Nanobody design against an SH3 domain-containing protein

The target was an SH3 domain-containing protein from Nonomuraea, possibly a single domain of it, and the binder was a 114-residue nanobody.

Target sequence: MKTFQTLAAAAVITAAAFAGAPAANAATTSELGCPRPRVANVDTGYVTMVGSFNLKAGPYAGGRCAVITRLAKGTVLYVHCWVLNSYRTPWAYARVKGTGTHGWMSVDNVRYGKNLNFLKCPGSEL

Starting nanobody: QVQLVETGGGLVQPGGSLRLSCTASGFTDGGLYMTWYRQAPGKQRELVAVIMNSGSSTNYTDSVRGRFTISRDNTKNMVYLQMNSLKPEDTAVYYCNVQRSDSWGQGTQVTVSS

A model of the two together, with the target as the first chain:
């Protein structure tokens, strides 16, 4: 019975599937690392999550930077400072309201609240 | 040195419209994002709108969303703020900025009064 060949084909973890996983994205992304600019609490404003997105350990999407936690729509973040990452996309370093949890959020994932000044993080030489 | 010149303010009745313009010069990074702020008497300056370099991403404070539109002309280093359905609480001096430089223009006064 050749059911294992079907399982091996169903084990679509063939070289093609592995080539997709190891060659295209994961290795390249992990080689770049997760830069963590110096931060400071210099902005006085807040933003609000427009959907459910991951709070990140650094100002990059995807697997390059670890997920700290997933934030729900409507979560308020107190903004500390901003950077432009190496792809020229803006990210905020912020504290989750009602917690001591800090992290990075893409500005594409938030609505702007009051008292934002877009003040740069000290280590924002991007 | 970044230099910013705001124009287009004026006196308008509630429900009216104004279009603000900002000329920015003296920056070398191509102005990756440009912003509008406003400051009413006795209040802190607040962010109104932001636009990214290509115009592909915009954001607004909640009090103006749906009424104000930010746009830019990269060939002229201009940024605009179209303000519709104006309300008395929109009364303020309006300032633009490029990448939150430490330089500010004189601003342009917007007064919404019946």
């Amino acid at each position: 019975m050749k059911t294992f060949q079907t399982l091996a084909a169903a084990a679509v973890i063939t070289a093609a599937a592995f080539a997709g996983a190891p060659a295209a994205n994961a290795a390249t992304t992990s080689e770049l690392g997760c830069p963590r600019p110096r931060v400071a609490n210099v902005d006085t404003g807040y933003v609000t999550m427009v959907g459910s997105f991951n709070l990140k350990a650094g100002p990059y999407a995807g697997g390059r930077c670890a997920v700290i936690t997933r934030l729900a729509k409507g979560t308020v973040l107190y903004v500390h400072c901003w950077v432009l990452n190496s792809y020229r996309t803006p990210w905020a370093y912020a504290r989750v309201k009602g917690t001591g949890t800090h992290g990075w959020m893409s500005v594409d994932n938030v609505r702007y609240g009051k008292n934002l000044n877009f003040l740069k993080c000290p280590g924002s030489e991007l | 040195q970044v230099q910013l010149v705001e124009t287009g303010g004026g006196l308008v009745q509630p429900g009216g419209s104004l279009r603000l313009s900002c000329t920015a010069s003296g920056f070398t990074d191509g102005g990756l994002y440009m912003t509008w702020y406003r400051q009413a008497p006795g209040k802190q300056r607040e962010l109104v709108a932001v636009i990214m370099n290509s115009g592909s991403s915009t954001n607004y404070t909640d009090s103006v969303r749906g009424r104000f539109t930010i746009s830019r002309d990269n060939t002229k280093n201009m940024v605009y703020l179209q303000m519709n359905s104006l309300k008395p609480e929109d009364t303020a001096v309006y300032y633009c900025n490029v990448q939150r430089s430490d330089s500010w223009g004189q601003g342009t006064q917007v007064t919404v009064s019946s």

The site on the target comprised strand residues, including Trp82, Leu84, Arg88, Pro90 and Val110 to Lys114, and loop residues, including Val107, Asp108 and Leu116 to Lys120. Numbering runs sequentially along each chain and follows no antibody scheme. All structures and binding effects are model predictions, and experiments might show otherwise. Each step changed the baseline, the best nanobody up to that point.

Step 1. The change p.Tyr33Asp replaced a CDR1 residue that lay against the target's Phe118. Predicted binding was reduced, and no reliable pose emerged. A short, charged side chain was probably a poor substitute for a ring beside this hydrophobic residue.

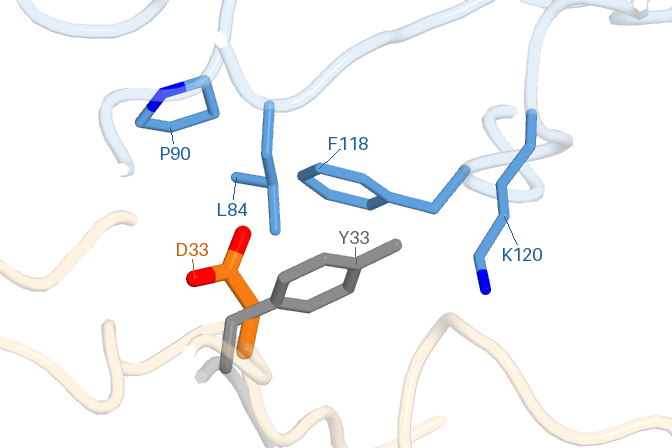
The p.Tyr33Asp variant laid onto the baseline pose near target Leu84, Pro90 and Phe118, with the old side chain gray, the new one orange and target residues blue. In every panel, a dashed line is a polar contact in that particular model; the text counts only contacts that most of the models share.

Step 2. In p.Tyr33Ser/p.Thr35Ser, the same tyrosine was exchanged along with CDR1 Thr35, which had no steady target contact. The pair was predicted to be damaging, and the binder could not be placed with confidence. Loss of the ring may again have mattered, although the two changes were not separated.

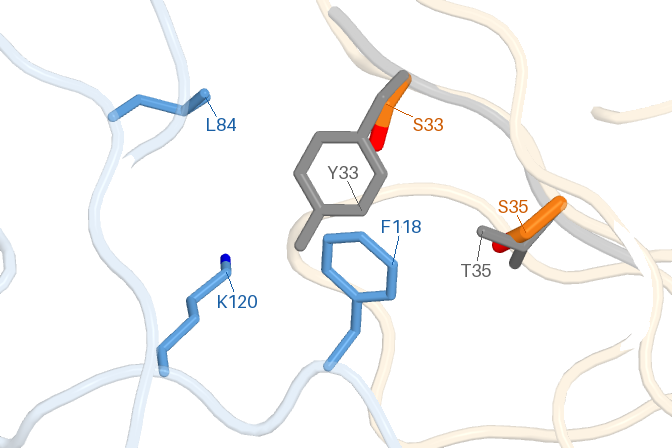
The p.Tyr33Ser/p.Thr35Ser variant laid onto the baseline pose, with target Leu84, Phe118 and Lys120.

Step 3. CDR2 Asn59, the site of p.Asn59Leu, hydrogen-bonded to the backbone of target Val110 and rested on Tyr112. Predicted affinity fell, and the pose became uncertain. Leucine is similar in size but lacks the amide, which suggested that the bond to the target's strand was important.

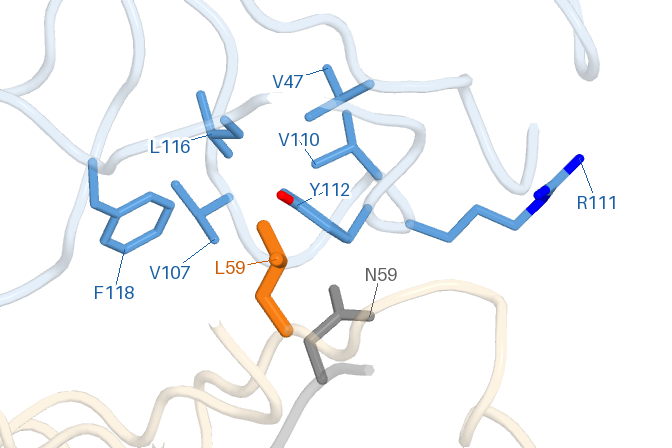
The p.Asn59Leu change with target Val110, Arg111 and Tyr112.

Step 4. Next came p.Tyr33Leu/p.Val50Trp. Both original residues touched target Phe118, and Val50, in CDR2, also met Tyr112. The variant ranked worse and had no dependable pose. Hydrophobicity alone was apparently insufficient: tryptophan may have crowded the target's rings, or leucine may have failed to replace tyrosine.

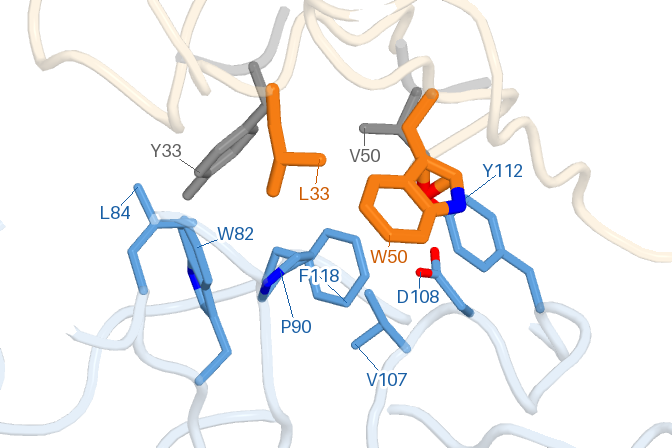
The p.Tyr33Leu/p.Val50Trp changes with target residues including Pro90, Tyr112 and Phe118.

Step 5. The change p.Arg100Met altered a CDR3 residue that hydrogen-bonded to the backbone of target Asn117 and lay on Phe118 and Leu119. It was predicted to boost binding greatly and entered the baseline. Met100 nestled among target Trp82, Leu84, Phe118 and Lys120, with its backbone hydrogen-bonded to Lys120. Framework residues Leu47 and Asp62 gained backbone bonds to target Leu116 and Gly113, respectively, while binder Tyr37 traded its bond to target Asn117 for packing on Phe118. A flexible, uncharged side chain probably suited this largely hydrophobic patch better than arginine.

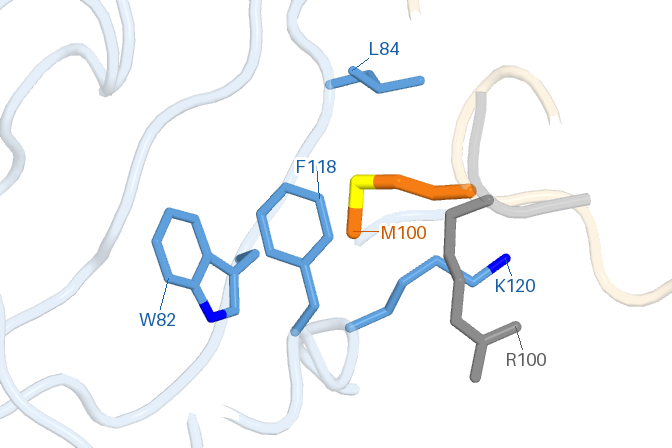
The p.Arg100Met change with target Trp82, Leu84, Phe118 and Lys120, the earlier binder laid onto the variant's pose.

Step 6. With p.Ser54Asp, a charge was placed at a CDR2 position that made no lasting target contact. The variant ranked worse. Asp54 also found no partner. Elsewhere, binder Gln99 gained a hydrogen bond to target Arg88 and binder Asp62 lost contact with target Lys114, but these shifts offered no clear explanation.

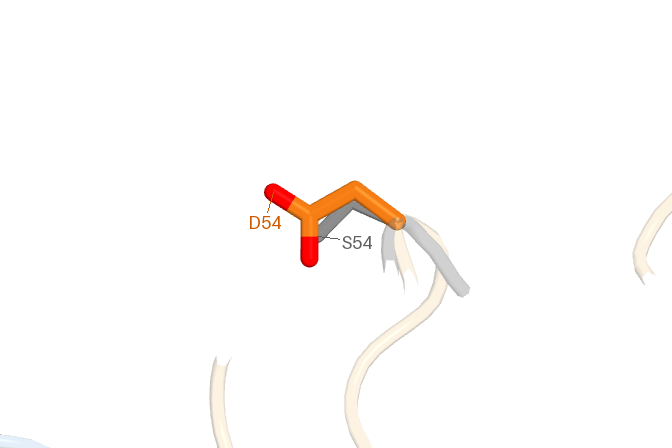
The p.Ser54Asp change, the earlier binder laid onto the variant's pose, with no target residue close enough to draw.

Step 7. CDR1 Asp29 formed a salt bridge with target Arg88 before the change p.Asp29Asn. Predicted binding was essentially unchanged, and the baseline kept aspartate. Asn29 only grazed the arginine, so this bridge seemed to contribute little.

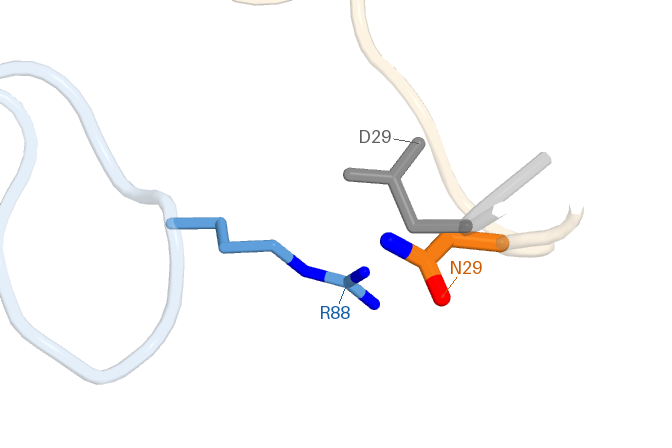
The p.Asp29Asn change with target Arg88.

Step 8. Three changes were combined in p.Val50Asn/p.Asn59Leu/p.Asp102Glu. Val50 touched target Tyr112, Asn59 now bonded to the backbone of both Val110 and Tyr112, and CDR3 Asp102 paired with target Lys120. Predicted affinity fell sharply, with no trustworthy pose. Leu59 had already been unfavorable alone, so the part played by the other two changes remained unknown.

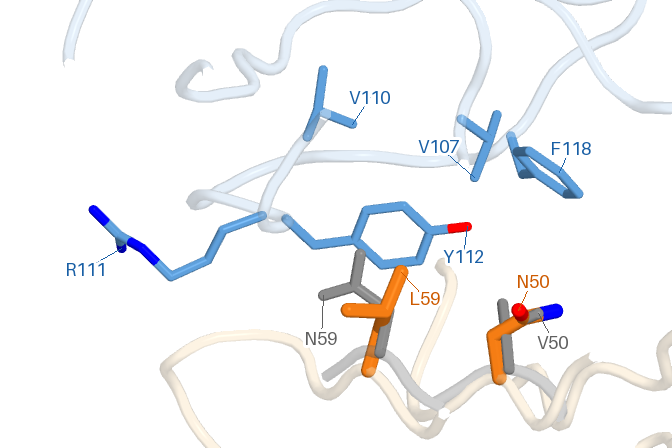
The p.Val50Asn and p.Asn59Leu changes with target residues including Val110, Tyr112 and Phe118.

Step 9. The single change p.Val50Lys replaced the valine resting on target Tyr112. It was predicted to be highly damaging, and no convincing complex was obtained. A long, charged side chain was probably hard to accommodate against the target's aromatic surface.

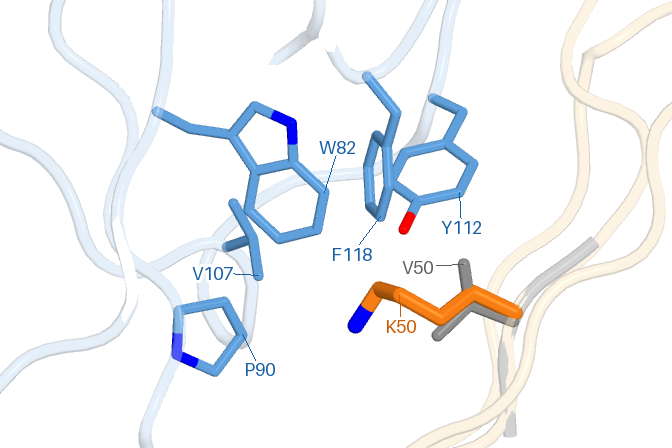
The p.Val50Lys change with target residues including Trp82, Tyr112 and Phe118.

Step 10. In p.Leu32Gln/p.Asn59Leu, CDR1 Leu32, which leaned on target Arg88, was exchanged together with the asparagine bonded to the target's backbone. The variant ranked far worse and lacked a well-defined pose. The loss of Asn59 was again a likely cause, leaving Gln32 unjudged.

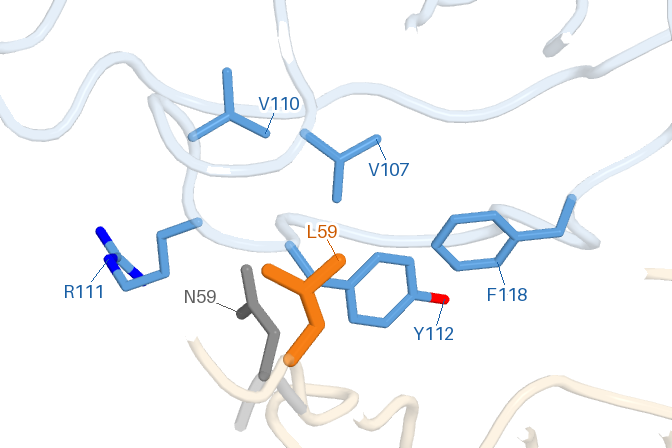
The p.Asn59Leu change with target residues including Val110, Arg111 and Tyr112.

Step 11. The set p.Met52Lys/p.Ser54Asp/p.Gln99Glu introduced three charges. In this baseline, CDR2 Met52 and Ser54 had no steady partners, and CDR3 Gln99 merely brushed target Leu84 and Arg88. Predicted binding was greatly improved, and all three changes were carried forward. Lys52 formed a salt bridge with target Asp108 and Glu99 with target Arg88, while Asp54 remained unengaged. Binder Tyr33 also gained contact with target Val107 and a hydrogen bond to Asp108. Charge complementarity was the likely reason, though neither bridge was tested alone.

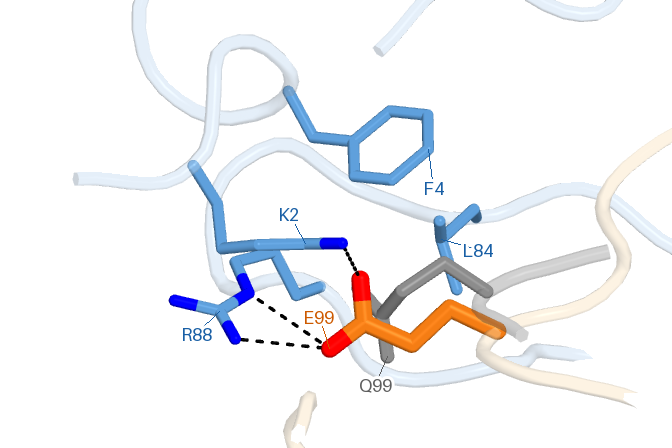
The p.Gln99Glu change with target residues including Leu84 and Arg88.

Step 12. The change p.Asn59Tyr put a ring in place of the amide that bonded to the backbone of target Val110 and Tyr112 and touched Arg111. It was predicted to diminish binding severely. Tyr59 still met target Tyr112 but made neither bond. The pose shifted, and binder Leu47 and Asp62 lost their backbone bonds to target Leu116 and Gly113. Like leucine, tyrosine apparently could not replace a short amide against the strand.

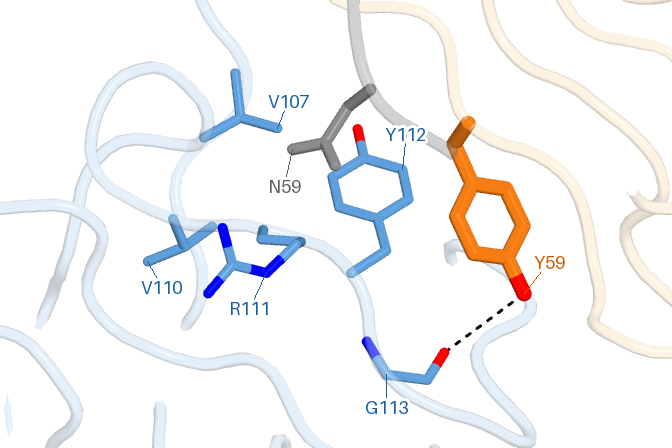
The p.Asn59Tyr change with target residues including Val110, Arg111 and Tyr112.

Step 13. On its own, p.Asp102Glu lengthened the acid paired with target Lys120. The change was predicted to be tolerated, without a gain, so aspartate stayed. Glu102 scarcely reached the lysine, suggesting that this salt bridge was dispensable.

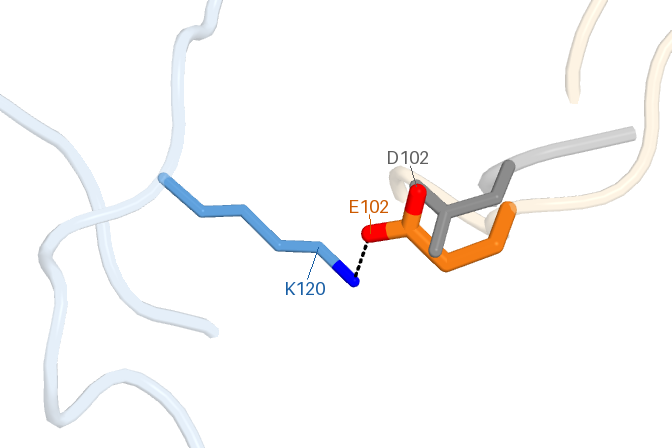
The p.Asp102Glu change with target Lys120.

Step 14. The pair p.Leu32Phe/p.Val50Thr altered residues lying against target Arg88 and Tyr112, respectively. Predicted affinity rose, and the variant became the baseline. Phe32 still rested on target Arg88, while Thr50 hydrogen-bonded to target Tyr112 and packed against both it and Phe118. Threonine keeps valine's small, branched shape and adds a hydroxyl, a plausible benefit that this step could not isolate.

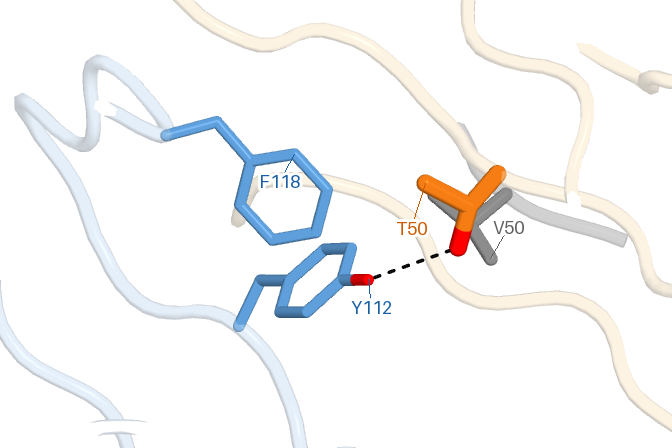
The p.Val50Thr change with target Tyr112 and Phe118.

Step 15. In p.Thr50Val/p.Lys52Met/p.Glu99Gly, the replaced residues were those bonded to target Tyr112, Asp108 and Arg88, respectively. Predicted binding was markedly reduced. Val50 retained only packing on target Tyr112, Met52 lay on Pro90, and Gly99 had no steady partner. Binder Tyr33 left target Val107 and Asp108 for Leu84 and Phe118. The polar interactions probably mattered collectively, but their individual shares were unresolved.

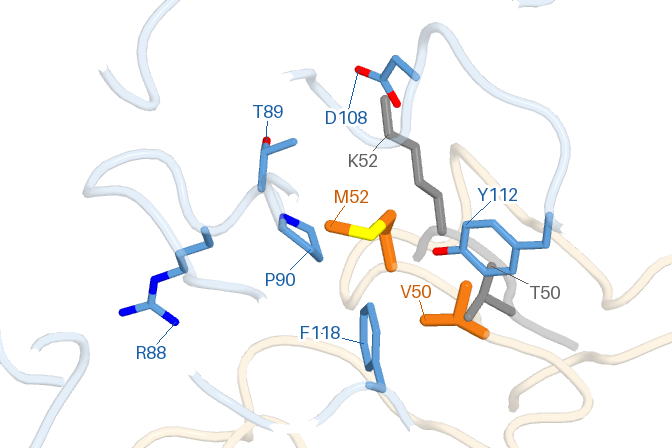
The p.Thr50Val and p.Lys52Met changes with target residues including Pro90, Asp108 and Tyr112.

Step 16. The change p.Phe32Leu restored the original residue where phenylalanine lay against target Arg88. It was predicted to be advantageous and was kept. Leu32 touched the same arginine, so the contacts did not explain the preference. Because this design differed from that of step 11 only by Thr50, the gain at step 14 could now be attributed to threonine.

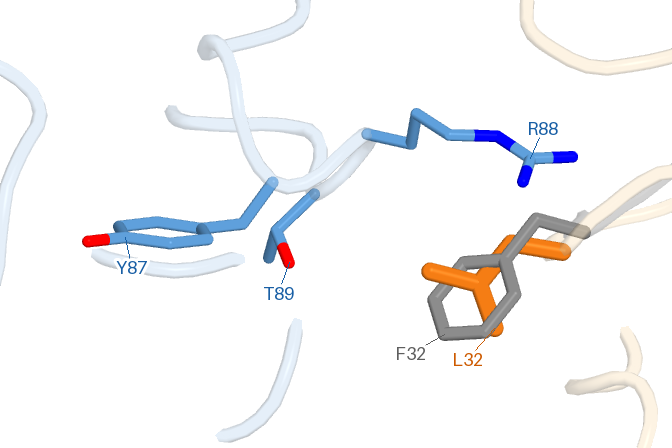
The p.Phe32Leu change with target Tyr87, Arg88 and Thr89.

The best design overall carried p.Val50Thr/p.Met52Lys/p.Ser54Asp/p.Gln99Glu/p.Arg100Met. It ranked far better than the start, and its interface was predicted with confidence.

Final nanobody: QVQLVETGGGLVQPGGSLRLSCTASGFTDGGLYMTWYRQAPGKQRELVATIKNDGSSTNYTDSVRGRFTISRDNTKNMVYLQMNSLKPEDTAVYYCNVEMSDSWGQGTQVTVSS

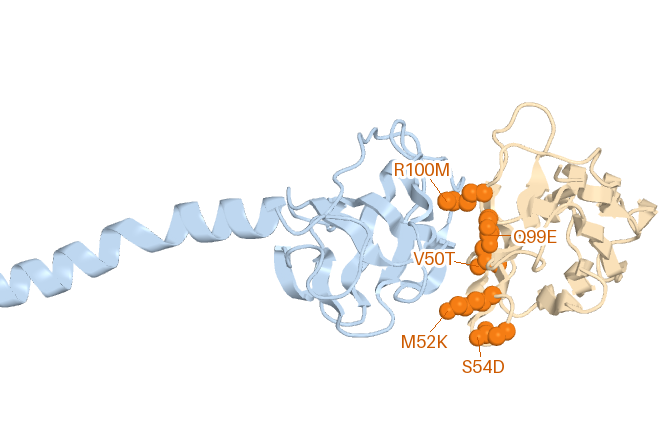
The final complex, with the target pale blue, the binder pale orange and side chains that differ from the start as orange spheres.

For this target, the predictions favored a hydrophobic core supported by well-placed polar groups. At binder position 100, methionine suited the patch formed by target Trp82, Leu84, Pro90 and Phe118, while framework Tyr37 and Leu47 also covered Phe118. Position 50 favored small, branched threonine against target Tyr112, and position 59 favored asparagine, bonded to the backbone of target Val110 and Tyr112. Tyrosine was preferred at position 33, where it finally met target Pro90, Val107 and Asp108, and leucine was preferred to phenylalanine at position 32. Lys52 and Glu99, opposite target Asp108 and Arg88, were favored as part of a set, whereas the salt bridges of binder Asp29 and Asp102 appeared to matter little.

The predictions argued against arginine at position 100, lysine at 50, leucine or tyrosine at 59, and aspartate at 33. Tryptophan and asparagine at 50 were suspect but appeared only in combinations. Binder Asp54, although present in the final design, was unfavorable alone and showed no benefit of its own.